# A nanobody against an ArsR-type helix-turn-helix protein

The target was an HTH arsR-type domain-containing protein from a candidate bacterial phylum, or possibly one domain of it: MNNLQLHEQYLKVLASKKRLHILLYLRRNKLATVNELADAIDLKKQATSKHLRILRLAKIVKPNKKGLFVKYRLALPQEKMVRQVLSVIQ

The starting binder was a 117-residue nanobody: QVQLVESGGGLVQAGGSLRLSCAASGIILRSAHMAWYRQDPGKQRALVARISIFGNLYYDDSVKGRFTISRDNAKNTVHLQMNSLKPEDTAVYYCNAASLALNAEYWGQGTQVTVSS

The predicted pose of the binder on its target:
């Protein structure tokens, strides 16, 4: 797979209003459960979990198990492309 | 069927070196985020080193300057060169691959690293 195909794959991950909404919410709130994110982006839990899986596999978000709950955060270190996209959107 | 197989662990004296290898089948590592994690008893797996699909490197502060992650695309393997080993480096080390193309994350069985003083 060449470099353009890899970049296209990542741009496609970011080309989703709901996934961008998740990332902006996490930038503002630092940590969130699936239920909190589902409420914030106006989706059912299952649909929200599917978006989170895509973001997790791309290493853009990180799950942290804390007691009984899994809370998500933006991954650190973050890929430069992701940081730049988030810097230009509100 | 994806499989990750770690090798290269073992017993080594403090100050020594080990080279961990992770051989992959069923997945092309060039297209995956690859990482090494460690696990201490009763704790969650902790990231030690990562190489992104773009080649960007990350190291935990405790291993910077001592450990080097690398990927050999021709052999479809990822390595962790562990130099200047300390007793606190003793743990089970796991290879990890995350693939958007396969919509999955994979783990190896783990390899024990033991560093004696």
């Amino acid at each position: 797979m060449n470099n353009l195909q890899l970049h296209e794959q990542y741009l496609k991950v970011l080309a989703s209003k709901k996934r961008l909404h998740i990332l902006l919410y996490l930038r503002r709130n630092k940590l969130a459960t699936v239920n909190e994110l589902a409420d914030a982006i106006d989706l059912k839990k299952q649909a929200t979990s599917k978006h989170l899986r895509i973001l997790r596999l791309a290493k853009i978000v990180k799950p942290n198990k804390k007691g009984l709950f899994v809370k998500y955060r933006l991954a650190l270190p973050q890929e430069k492309m992701v940081r730049q996209v988030l810097s230009v959107i509100q | 069927q994806v499989q990750l197989v770690e090798s290269g662990g073992g017993l080594v004296q403090a100050g020594g070196s080990l080279r961990l290898s992770c051989a992959a089948s069923g997945i092309i590592l060039r297209s995956a985020h690859m990482a090494w994690y460690r696990q201490d008893p009763g704790k969650q797996r902790a990231l030690v080193a990562r190489i992104s699909i773009f080649g960007n490197l990350y190291y935990d502060d405790s291993v910077k300057g001592r450990f080097t992650i690398s990927r050999d695309n021709a052999k479809n393997t990822v390595h962790l060169q562990m130099n200047s080993l300390k007793p606190e480096d003793t743990a089970v080390y796991y290879c990890n691959a995350a693939s958007l193309a396969l919509n999955a994350e994979y783990w190896g069985q783990g390899t024990q690293v033991t560093v004696s003083s």

The site combined two helical stretches of the target, L6 to V13 and R53 to A58, with the loop residues M1, K59 and P77 to E79. The nanobody's CDR1 met M1, Y10, A58 and K59. Its CDR2 covered L6, H7 and Y10 and reached P77 and E79. CDR3 laid a leucine across a mostly hydrophobic patch, hydrogen-bonded to R53, and used its E105 to form salt bridges with the target's R56 and K59.

Every structure and binding outcome here came from computation, not experiment. Residues are numbered sequentially along each chain, not by an antibody scheme. All mutations were in the binder, and each variant was built on the best design so far, called the working design.

## The CDR2 tip and the CDR3 patch

Against the target, the F54A/N56T variant was predicted to perform far worse than the working design. The binder's F54 had rested on the target's H7, Y10 and E79, and its N56 had hydrogen-bonded to E79. The variant could not be placed reliably. Alanine gives up the whole ring and threonine has a shorter polar reach than asparagine, so either loss could have mattered.

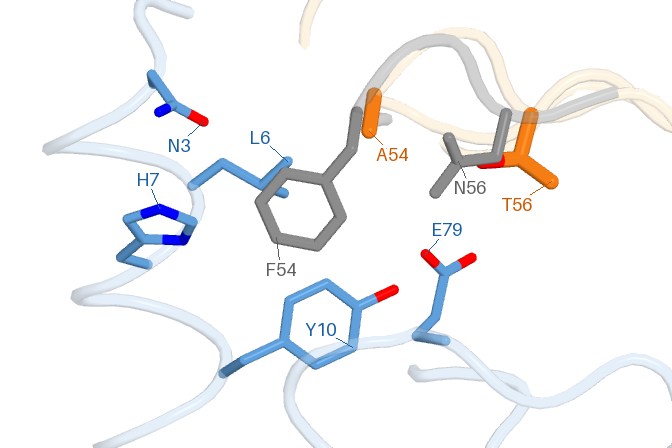
F54A/N56T near the target's H7, Y10 and E79, with old side chains in gray, new ones in orange and target residues in blue. Each close-up shows one of several predicted models, with close polar atoms joined by dashes; some don't hold up in repeat predictions, and the text doesn't count them.

With R30H/L100Y applied, predicted binding was sharply reduced. The binder's R30 had only grazed the target's M1 and L6, whereas L100 had been nestled among the target's Q9, V13, I54, L57 and A58. No dependable complex emerged. A long, rigid tyrosine may not have fitted where leucine did, although R30H was not tested separately.

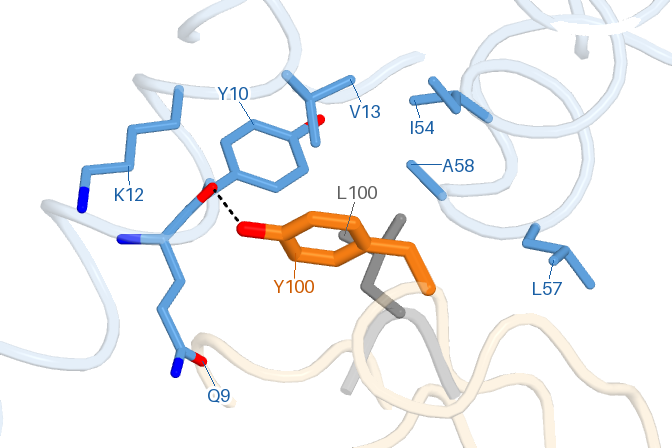
L100Y among the target's Q9, V13, I54, L57 and A58.

When it came to I53Y/F54T, modelled binding got worse. The binder's I53 had leaned on the target's L6 and Y10, next to the F54 ring, and the variant's position on the target was uncertain. The pair added bulk at one position and removed it from the next, which may have spoiled the fit along the helix.

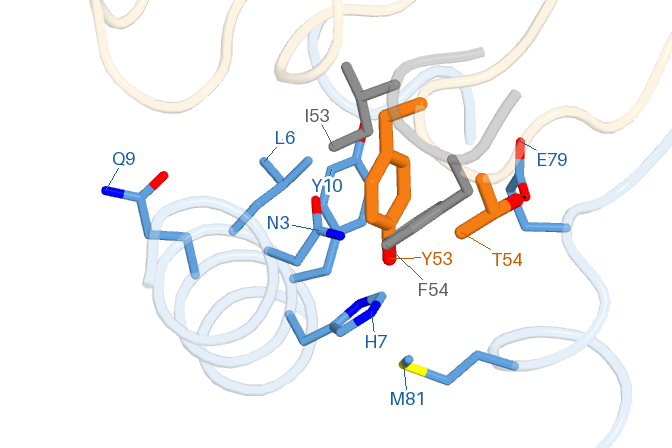
I53Y/F54T beside the target's L6, H7, Y10 and E79.

A104L in the binder greatly weakened predicted binding. The CDR3 alanine had made only glancing contact with the target's R53 and L57, yet leucine left the model without a credible arrangement. There was probably little room here, either against the target or within the loop. Light contact does not always mean space to fill.

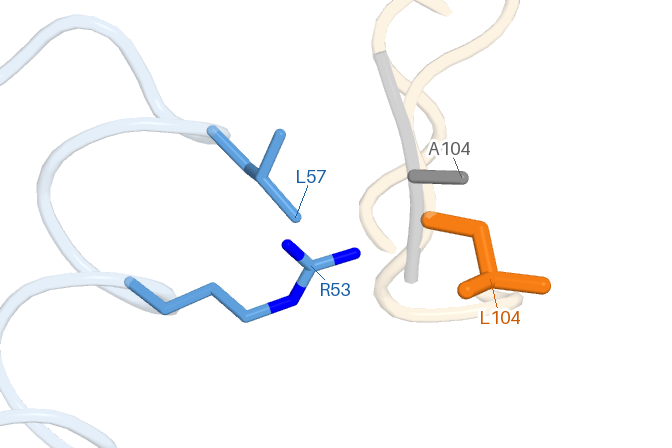
A104L next to the target's R53 and L57.

Variant A98G/L100P was predicted to be strongly affinity-lowering. The binder's A98 had brushed the target's L57 and K59, close to the patch held by L100, and the variant found no settled placement. Glycine loosens a backbone, while proline constrains it and lacks leucine's reach. Either could have distorted CDR3.

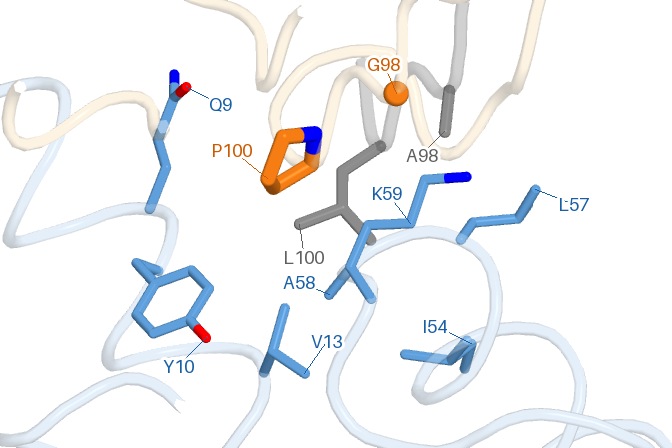
A98G/L100P facing the target's V13, I54, L57, A58 and K59.

## Around the target's R53 and Y10

N103G on the target was a probable wash, going by the prediction. The binder's N103 had hydrogen-bonded to the target's R53 through both its side chain and its backbone. Glycine kept the backbone bond, suggesting that the side-chain bond had added little, as is common for polar contacts that compete with water. The working design stayed unchanged.

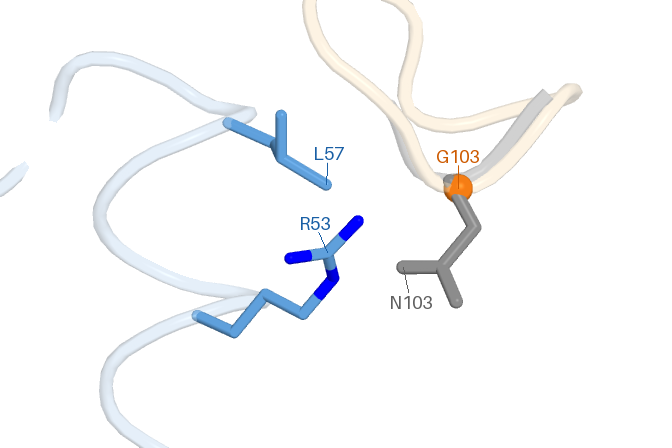
N103G beside the target's R53 and L57.

The H33F/F54T variant was expected to perform on par with the working design. In CDR1, F33 kept the histidine's contacts with the target's Y10, A58 and K59 but lost its hydrogen bonds to Y10 and the A58 backbone. The binder's T54 touched H7 but no longer Y10 or E79, and its R50 came to rest against the target's K59.

Gains and losses may have cancelled, and the pair was not kept. Still, F54T had been tolerated here, so the ring at 54 was not essential in every setting.

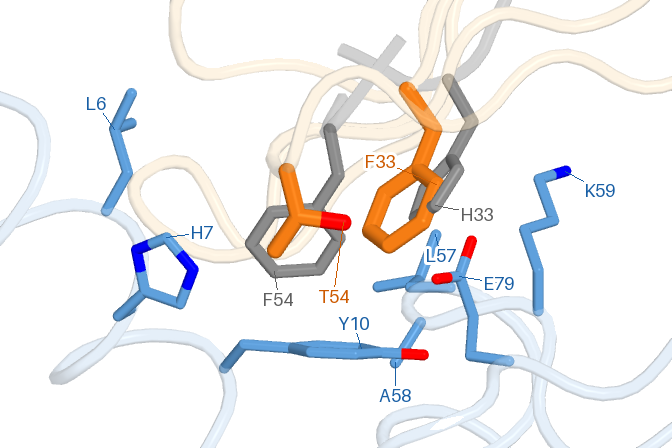
H33F/F54T with the target's H7, Y10, A58, K59 and E79.

With S31N/N103G applied, predicted binding was enhanced, and this became the working design. The binder's N31 lay against the target's M1, as serine had, and G103 again kept the backbone bond to the target's R53. Since N103G alone had been neutral, the gain seemed to come from S31N or from the combination. The contacts did not show why.

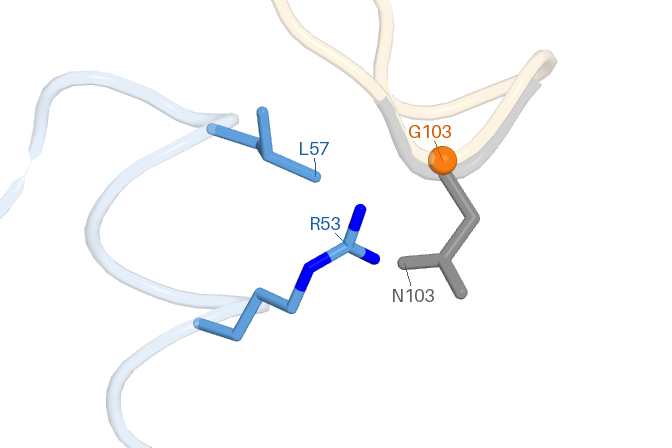
N103G with the target's R53 and L57.

As for H33F/A104G, computed binding got better, and both mutations were carried forward. F33 again traded the histidine's hydrogen bonds for purely nonpolar contact with the target's Y10, A58 and K59. G104 skimmed the target's R53 and L57, much as alanine had. Meanwhile the binder's R50 lost a hydrogen bond to the target's P77 backbone and sat near the like-charged K59.

Phenylalanine plausibly suited the aromatic and aliphatic surface, and glycine may have eased a tight spot in CDR3. Neither was tested alone, so the credit stayed with the pair.

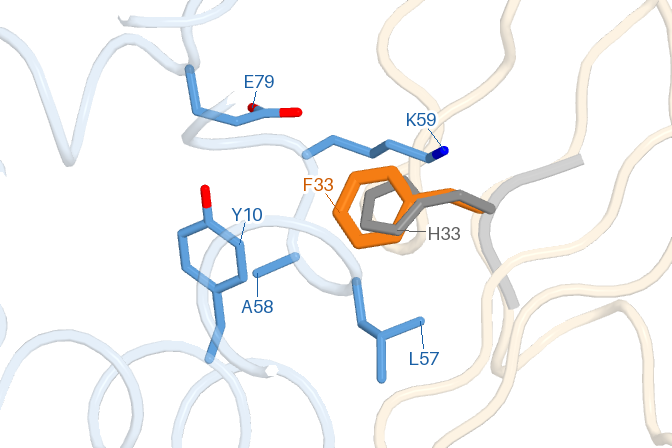
H33F against the target's Y10, A58 and K59.

## The K59 and P77 side

A98L in the binder weakened modelled binding by a wide margin. The alanine had been at the fringe of the target's L57 and K59, and with leucine no trustworthy complex was found. As at position 104, a small CDR3 residue seemed to occupy a space that could not take a larger, branched one.

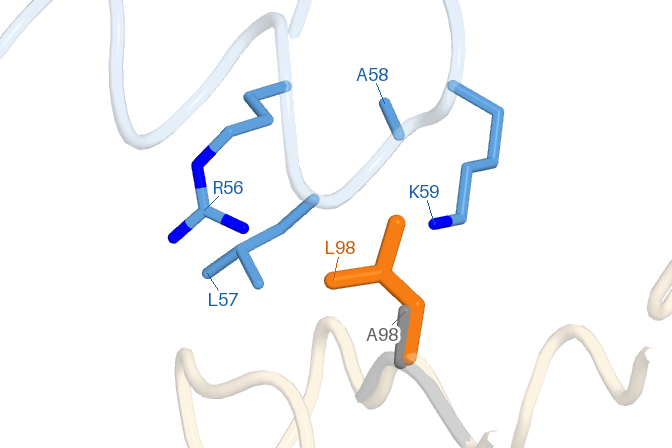
A98L, laid onto the earlier design's pose, near the target's R56, L57, A58 and K59.

Variant R50M/Y58W came out as affinity-preserving in the model and was not adopted. Methionine removed the binder's positive charge from beside the target's K59 and contacted P77 instead. W58 lay on that proline as the tyrosine had, and the binder's N96 gained a hydrogen bond to K59. Relieving a like-charge pairing looked attractive, but it brought no net gain in this combination.

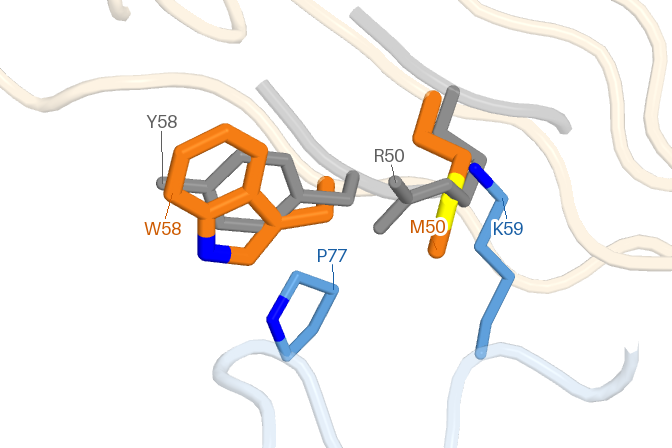
R50M/Y58W near the target's K59 and P77.

Y58H on the target was another likely draw in predicted binding, and the tyrosine stayed. Histidine kept the contact with the target's P77. Flat rings often sit well against proline, and with tyrosine, tryptophan and histidine all doing so, ring size appeared to matter little.

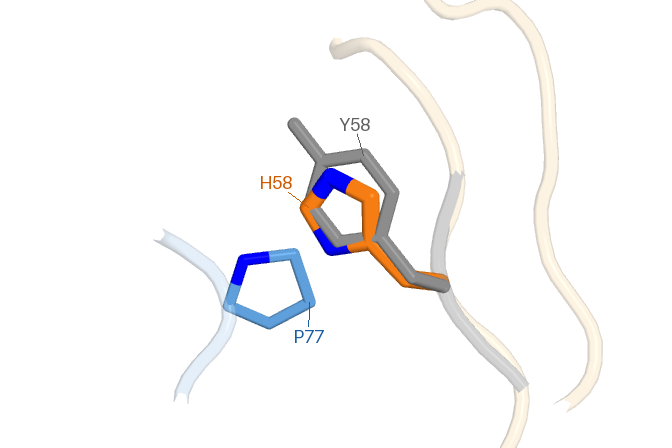
Y58H against the target's P77.

## Along the Y10 helix and beside E79

Against the target, the F54S/G103A variant was predicted to fare far worse than the working design. The binder's F54 had been covering the target's H7 and Y10, and G103 had supplied the backbone bond to R53. The variant's binding mode was unresolved. Serine removed a broad hydrophobic surface, and alanine may have restricted the loop. Position 103 had previously accommodated asparagine, which made F54S the more natural suspect, though neither was isolated.

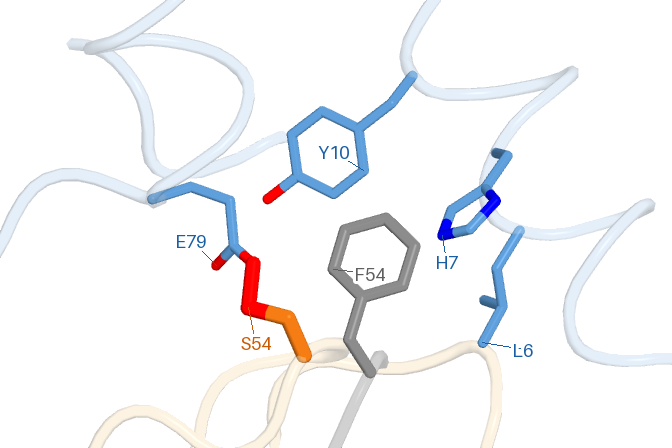
F54S beside the target's L6, H7, Y10 and E79.

With F33D/R50I applied, expected binding was greatly reduced. The binder's F33 had sat against the target's Y10, A58 and K59, with R50 also next to K59, and the variant could not be positioned with any certainty. On charge alone, both mutations might have suited that lysine. However, aspartate would be costly to bury where a ring had been, and the branched isoleucine may have added problems of its own.

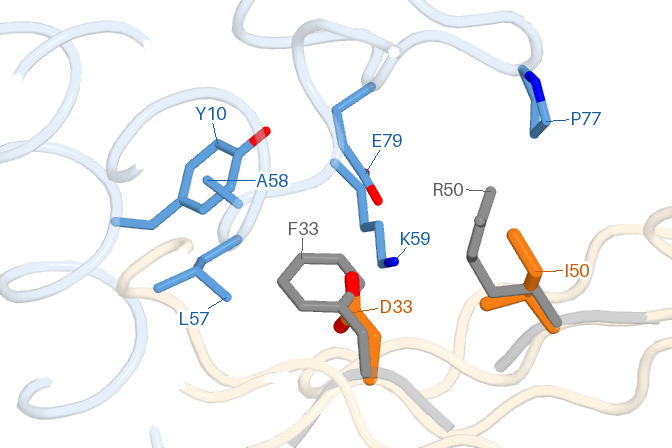
F33D/R50I, laid onto the earlier design's pose, near the target's Y10, A58, K59 and P77.

When it came to I53M, predicted binding got better, and the mutation joined the working design. The binder's isoleucine had been resting on the target's Y10, whereas methionine only grazed L6. The binder's N56 also lost its hydrogen bond to the target's E79. These contacts did not explain the gain, though a flexible, unbranched side chain may have let CDR2 settle more comfortably.

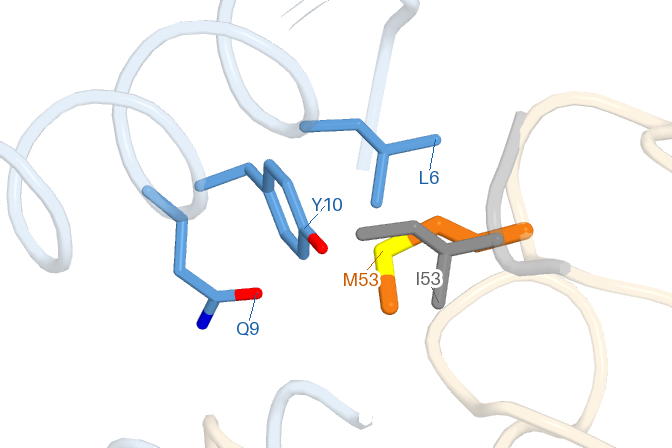
I53M near the target's L6, Q9 and Y10.

F33Y/L100W in the binder severely weakened computed binding. F33 had been in contact with the target's Y10, A58 and K59, and L100 with its Q9, V13, L57 and A58. No convincing complex remained. Tyrosine added a hydroxyl and tryptophan a great deal of bulk. Every replacement of L100 had come in a losing variant, hinting at a patch shaped for leucine, but each had been accompanied by another mutation.

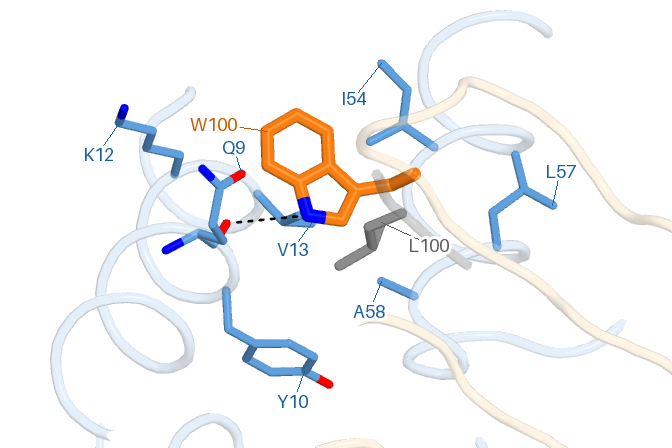
L100W among the target's Q9, V13, I54, L57 and A58.

Variant N56S/L57I was predicted to be affinity-preserving and was not taken up. The binder's N56 had by now been only loosely near the target's P77, Q78 and E79, and serine restored a hydrogen bond to E79. The binder's position 57 had no persistent target contact as either leucine or isoleucine. The regained bond, probably exposed to water, seemed to be worth little.

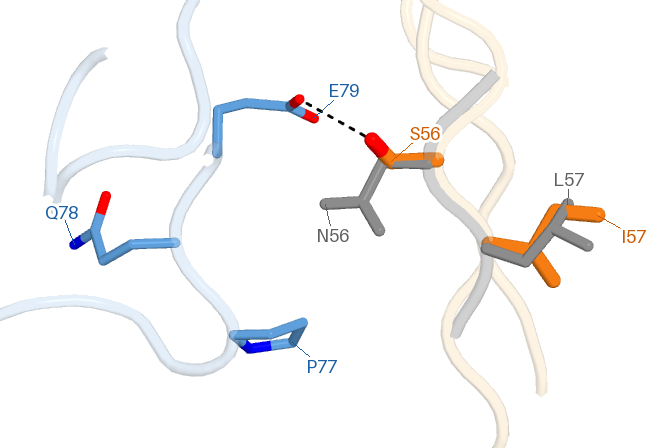
N56S/L57I near the target's P77, Q78 and E79.

## The whole interface

The best design overall carried S31N/H33F/I53M/N103G/A104G. It was predicted to bind far better than the starting nanobody, with moderate confidence in the modelled interface.

Its sequence was: QVQLVESGGGLVQAGGSLRLSCAASGIILRNAFMAWYRQDPGKQRALVARISMFGNLYYDDSVKGRFTISRDNAKNTVHLQMNSLKPEDTAVYYCNAASLALGGEYWGQGTQVTVSS

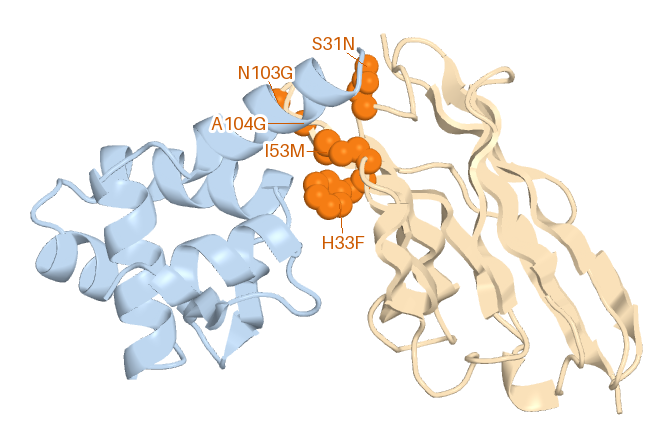
The final complex, with the target in pale blue, the binder in pale orange and side chains that differ from the start as orange spheres.

The predictions favored a hydrophobic core of three binder residues: leucine at 100 on the target's Q9, V13, L57 and A58, phenylalanine at 33 on Y10, A58 and K59, and phenylalanine at 54 over L6, H7, Y10 and E79. Threonine at 54 was tolerated in one combination. Around that core, they favored methionine at binder position 53, asparagine at 31 near the target's M1 and L6, and a ring at 58 against the target's P77.

The polar anchors in the final model were the binder's E105 with the target's R56 and K59, its S52 with E79, and its G103 backbone with R53. E105 and S52 were never varied, so their importance was untested. Side-chain hydrogen bonds from binder positions 33, 56 and 103 appeared dispensable.

Above all, the predictions favored keeping CDR3 compact, with alanine at 98 and glycines at 103 and 104. The clearest thing to avoid was leucine at 98 or 104. On the weaker evidence of paired mutations, they also disfavored large aromatics or proline at 100, aspartate or tyrosine at 33, tyrosine at 53, and alanine or serine at 54.